The target was an exo-alpha-sialidase from Pseudomonadota, or possibly one domain of it. Its site consisted mainly of β-strands bearing both nonpolar and polar side chains, together with a helical stretch and loops that included acidic residues.

Target sequence: MWIESVCCGADGQVYIGAQSGTVYRGRGDQWTMIHQGDLSLPFRDMVWFKDRVYATNDYGLWEIQDGKVRPSAEPIEITNCAGNLSVADGVMLMAGAYGAALHDGQSWSRLFSIAELARQSKA

Starting minibinder, 68 residues: FNLSFFEDLDFEGGIAEATIELDEDGYLLHAEIILPTKSDSSERRIDIDGDLDDRGFTSTQTPERIDN

All structures and outcomes were computed rather than measured, so every effect on binding is a prediction. Each mutant was made from, and compared with, the best design so far, called the template.

## Mutant 1: L28P

L28P, in a binder loop, ranked lower than the starting design. Neither sequence could be placed reliably on the target, so contacts offered no explanation, and the starting design remained the template.

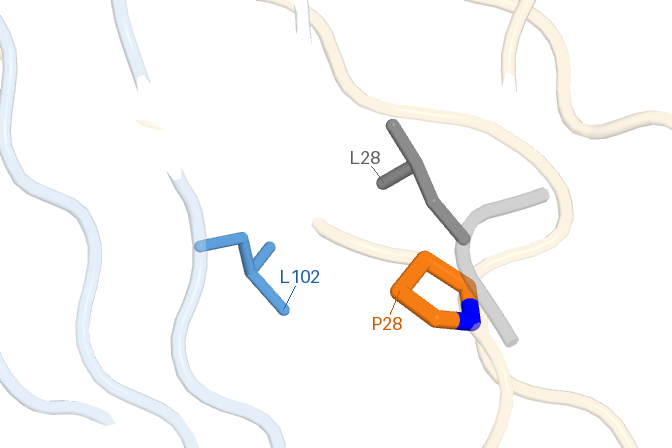
L28P near target Leu102, with the old binder laid onto the new pose, the old side chain gray, the new one orange and target residues blue. The close-ups each come from a single predicted structure, whose polar contacts are dashed; the text follows the consensus of the predictions, so the two can differ.

## Mutant 2: E7Y/I33F

E7Y/I33F, which put aromatic rings on the binder's first and third strands, was predicted to bind worse. The binding mode stayed uncertain, and the loss could not be traced to either replacement. Both were dropped.

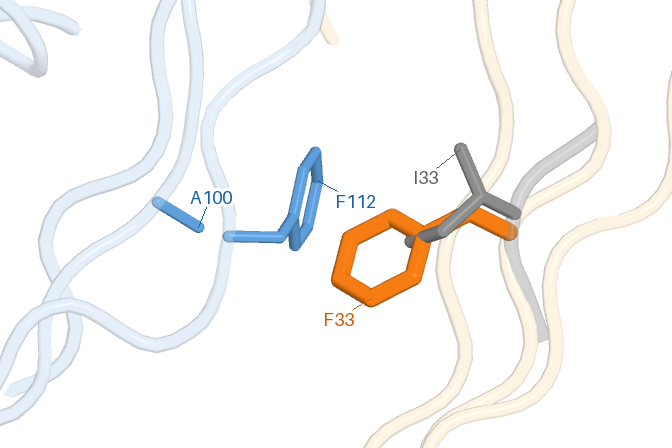
I33F near target Ala100 and Phe112, with the old binder laid onto the new pose.

## Mutant 3: F11A

F11A lowered the predicted affinity and was discarded. It cut a large nonpolar side chain on the first strand down to a methyl group, but without a dependable pose before or after, no lost interaction could be identified.

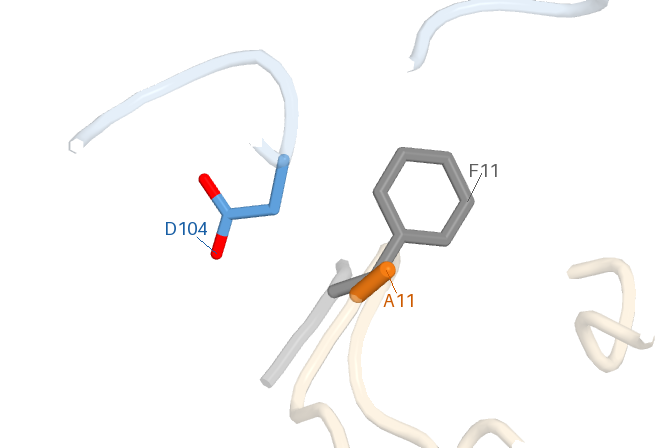
F11A near target Asp104, with the old binder superimposed on the new pose.

## Mutant 4: L3E

L3E was predicted to be advantageous and became the template. The binder now adopted a well-defined pose, in which its Glu3, on the first strand, hydrogen-bonded to Ser121 in the target's helical stretch. A carboxylate can accept a bond from a serine hydroxyl, as a leucine side chain cannot, although this contact alone may not account for the gain.

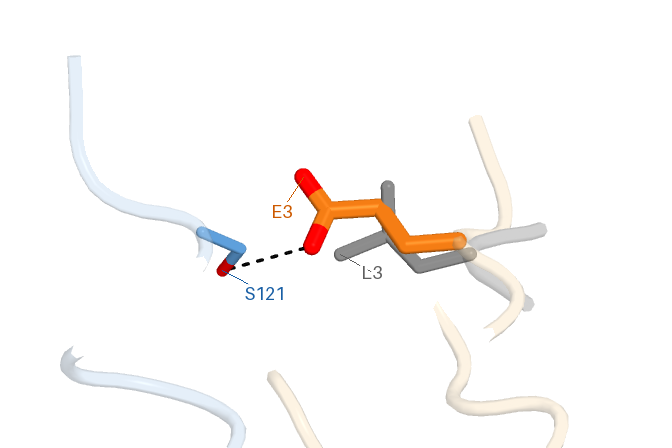
L3E beside target Ser121.

## Mutant 5: P63I

With P63I, predicted affinity was much higher, and the replacement was carried forward. Pro63, on the binder's fifth strand, had made no lasting contact, whereas Ile63 packed against target Ser86, Ala88, Val91 and Leu93. Isoleucine probably helped by covering this largely nonpolar patch and by suiting a β-strand better than proline.

Other contacts shifted too. Binder Phe11 left target Asp104 and met Leu111, while binder Ile33 and Leu35 reached target Phe112 and Leu111, respectively. Binder Arg44 lost a hydrogen bond to the backbone of target Ala88.

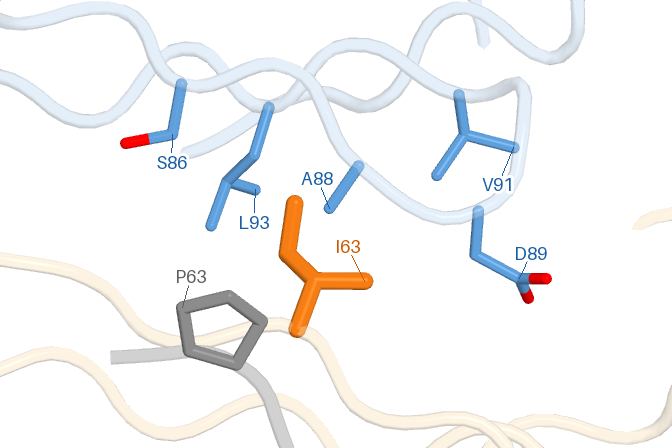
P63I among target Ser86, Ala88, Asp89, Val91 and Leu93.

## Mutant 6: F11L/Q61V

F11L/Q61V was predicted to be tolerated, but brought no gain and was not kept. Binder Phe11 had rested on target Leu102, Ser109 and Leu111, of which Leu11 reached only Leu111. Binder Gln61 had hydrogen-bonded to target Asn84 and Ser86 and lain against Ser86, Leu93 and Ala95; Val61 had a backbone bond to Ser86 and packing with Ser86 and Leu93. Valine's preference for strands, and a new contact between binder Ile48 and target Phe112, may have offset losses here and elsewhere.

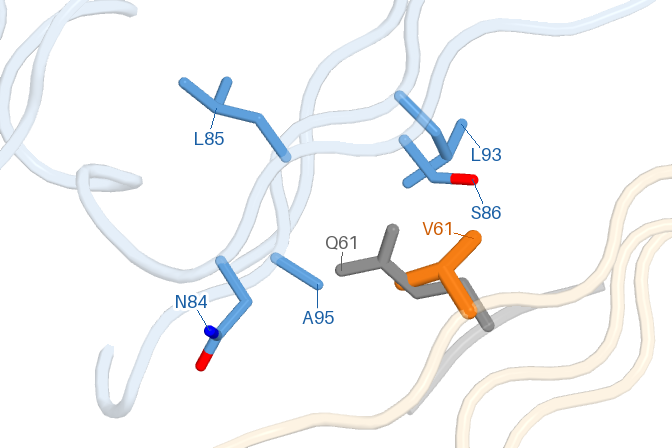
Q61V with target Asn84, Leu85, Ser86, Leu93 and Ala95.

## Mutant 7: E7D/I48R

E7D/I48R ranked far lower and was rejected. In the template, binder Glu7 touched target Leu117, and binder Ile48 sat on target Leu93 and Ala95. The mutant no longer had a reliable pose. Forcing a long, charged arginine onto a nonpolar surface was a plausible cause, although the shorter side chain at position 7 may have contributed.

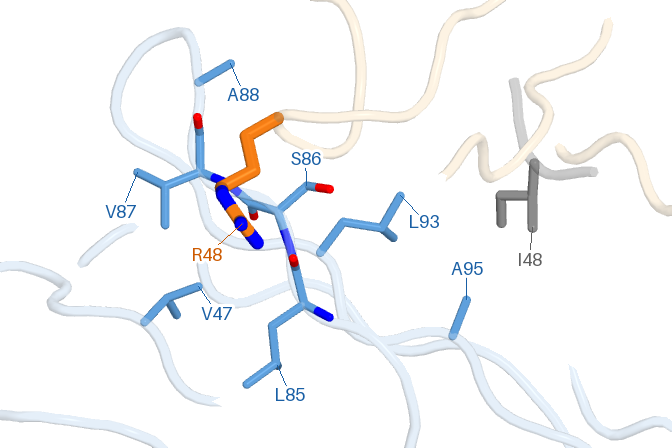
I48R near target Leu85, Ser86, Leu93 and Ala95, with the mutant laid onto the template's pose.

## Mutant 8: R44T

R44T was predicted to be damaging, so the template stood. Arg44 on the binder's fourth strand had formed a salt bridge with target Asp89 and leaned on Val91. The short, neutral threonine made no persistent contact, and binder Arg65 also stopped packing against Asp89. This single replacement suggested that arginine's reach and positive charge were useful beside the acidic loop.

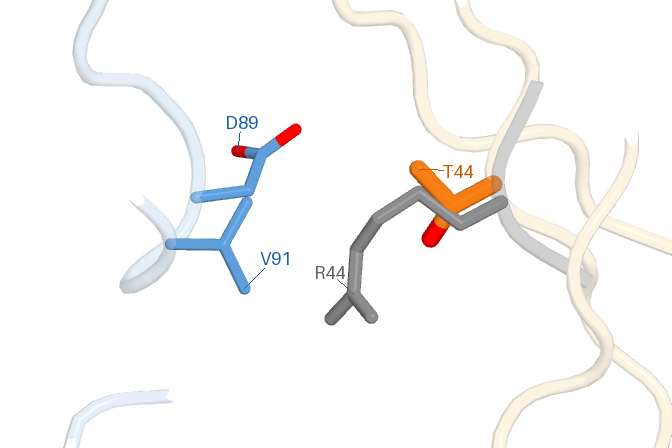
Binder replacement R44T beside target Asp89 and Val91.

## Mutant 9: F57P

F57P was predicted to bind much worse and was set aside. Binder Phe57 had covered target Gly96 and Ala97, small residues that let a flat ring approach the backbone, but Pro57 reached only Ala97. Farther along the fifth strand, Gln61 lost its hydrogen bond to the backbone of target Ser86. New packing elsewhere did not compensate. The penalty probably reflected both the missing ring and proline's disturbance of the strand.

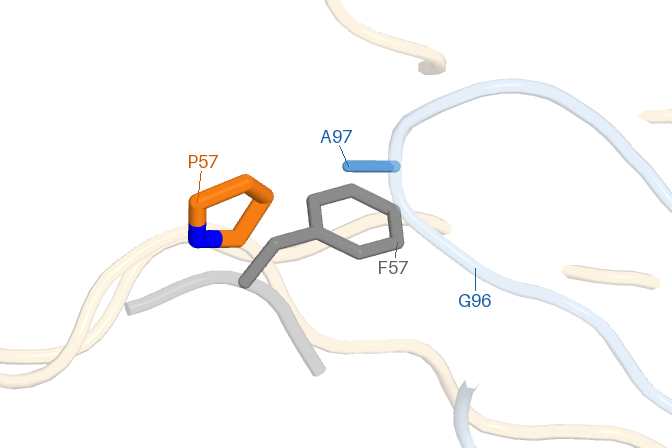
F57P against target Gly96 and Ala97.

## Mutant 10: S59A/Q61L

S59A/Q61L ranked about level with the template and did not displace it. Binder Ala59 kept the backbone bond to target Asn84 and the packing with Ala95, but lacked serine's hydrogen bond to the Ala95 backbone. Binder Leu61 gave up glutamine's hydrogen bonds and lay along target Asn84, Leu85, Ser86 and Leu93. Nonpolar contact apparently could stand in for polar bonds here.

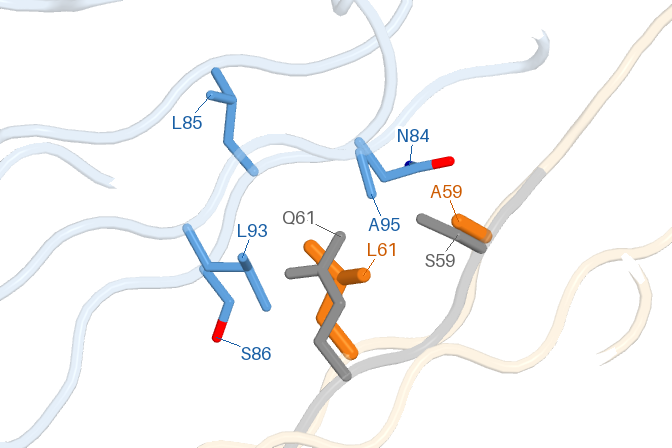
S59A/Q61L with target Asn84, Leu85, Ser86, Leu93 and Ala95.

## Mutant 11: E3S/R55K

E3S/R55K left predicted affinity essentially unchanged, and neither replacement was retained. Binder Lys55 preserved the loop's hydrogen bond to target Arg44, as expected for a bond made through the binder's backbone. Binder Ser3 lost the bond to target Ser121, which therefore seemed dispensable in this template.

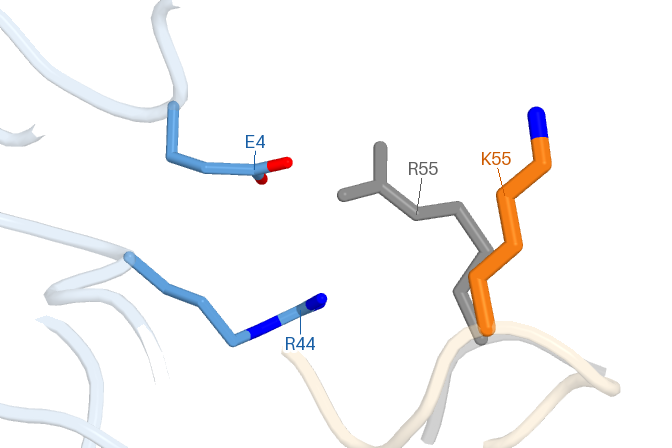
R55K near target Glu4 and Arg44.

## Mutant 12: I33V/I63T

Predicted affinity was lower for I33V/I63T, which was discarded. Binder Val33 still met target Phe112 but no longer reached Leu111. Binder Thr63 only grazed target Ala88, leaving the rest of the isoleucine's patch, and the backbone bond from binder Arg55 to target Arg44 also disappeared. The result fitted a need for nonpolar bulk at position 63, though both replacements removed packing and either could have been responsible.

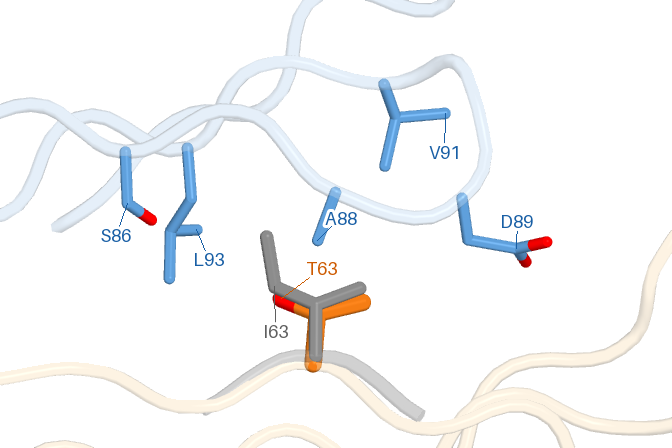
I63T among target Ser86, Ala88, Asp89, Val91 and Leu93.

## Mutant 13: F11K/I48Y

F11K/I48Y was predicted to be severely damaging and was not adopted. Binder Phe11 and Ile48 had both faced leucine-rich parts of the target's strands, and without them the binder could not be positioned with confidence. Lysine may have brought charge too near target Leu102 and Leu111, and tyrosine may have been too large for the space over Leu93 and Ala95. The two effects could not be separated.

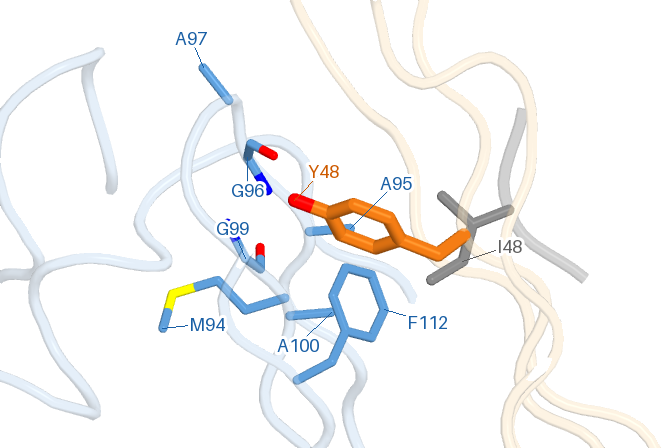
I48Y near target Met94, Ala95, Gly96, Ala100 and Phe112, with the mutant laid onto the template's pose.

## Mutant 14: E12W/Q61G

E12W/Q61G ranked far below the template, which was kept. Binder Trp12 removed a negative charge close to target Asp104 and packed against Leu102 and Asp104. Binder Gly61 made backbone bonds to target Asn84 and Ser86, but had no side chain to cover Ser86, Leu93 and Ala95. Binder Phe11, Leu35 and Arg55 also lost contacts.

Since mutants with valine or leucine at position 61 had been tolerated, glycine's flexibility and lack of bulk were a likely cause. Disruption by the large tryptophan remained possible.

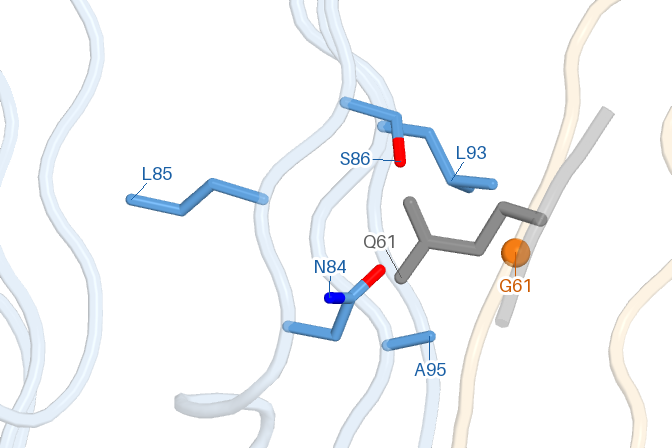
Q61G with target Asn84, Leu85, Ser86, Leu93 and Ala95.

## Mutant 15: E3L/L35V

E3L/L35V was predicted to bind about as well as the template and was not carried forward. Restoring binder Leu3 removed the bond to target Ser121, again suggesting that the glutamate was no longer needed. Binder Leu35 had packed against target Leu111, whereas Val35 only brushed Leu102 and Leu111. A new contact between binder Ile46 and target Leu102 may have made up the difference.

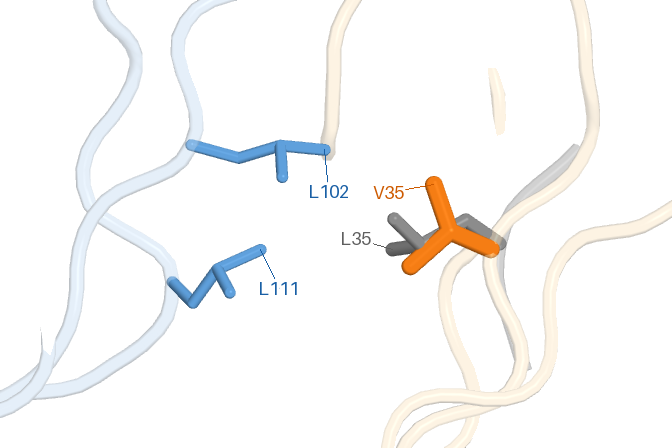
L35V near target Leu102 and Leu111.

## Mutant 16: E43Y/S59N

E43Y/S59N ranked higher and became the template. Binder Asn59 kept the serine's interactions and added a side-chain hydrogen bond and packing with target Asn84, which its longer amide was well suited to reach. Binder Gln61 also gained packing with Asn84 and binder Ile48 with target Phe112, while binder Leu35 left target Leu111. Position 43 had no stable contact as either residue, so the contacts pointed toward Asn59, but neither replacement was tested alone.

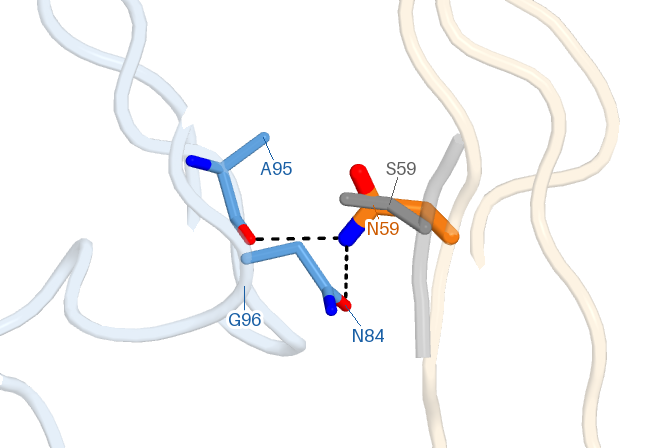
S59N with target Asn84, Ala95 and Gly96.

## The final design and what the target favors

The best design was mutant 16, which carried L3E/E43Y/S59N/P63I and ranked far higher than the start, with a confidently predicted interface.

Final sequence: FNESFFEDLDFEGGIAEATIELDEDGYLLHAEIILPTKSDSSYRRIDIDGDLDDRGFTNTQTIERIDN

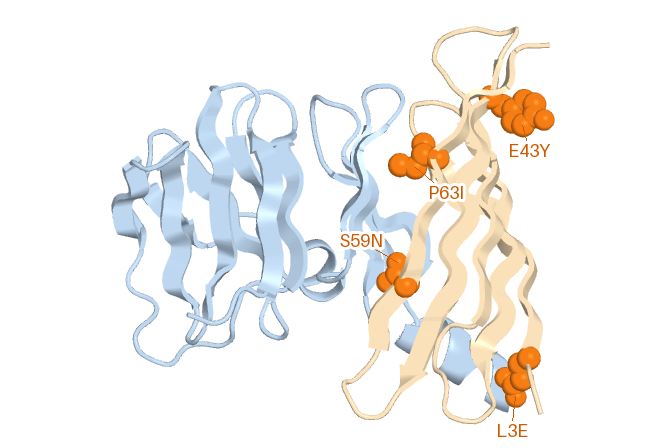
The whole final complex, with the target pale blue, the binder pale orange and side chains that differ from the start as orange spheres.

The predictions favored a binder whose fifth strand ran along target Asn84 to Ser86, held by hydrogen bonds and flanking packing. On that strand, the preferred arrangement was an aromatic ring at 57 over target Gly96 and Ala97, an amide at 59 beside target Asn84, glutamine or an aliphatic side chain at 61, and isoleucine at 63 against target Ser86, Ala88 and Leu93.

The other strands supplied mostly nonpolar cover. Binder Ile46 and Ile48 met target Leu93; binder Ile20, Ala31, Ile33 and Ile48, with loop residue Leu28, surrounded target Phe112; and binder Phe5, Leu9 and Phe11 lay on target Leu117, Leu111 and Leu102, respectively. Binder Arg44 and Arg65 offered positive charge to target Asp89. Positions 3, 35 and 55 appeared more permissive once this interface had formed.

The predictions argued against proline at binder positions 57 and 63 and against losing the arginine at 44. On the weaker evidence of paired replacements, they also disfavored glycine at 61, a small polar residue at 63, charge at 11, and a charged or bulky aromatic side chain at 48.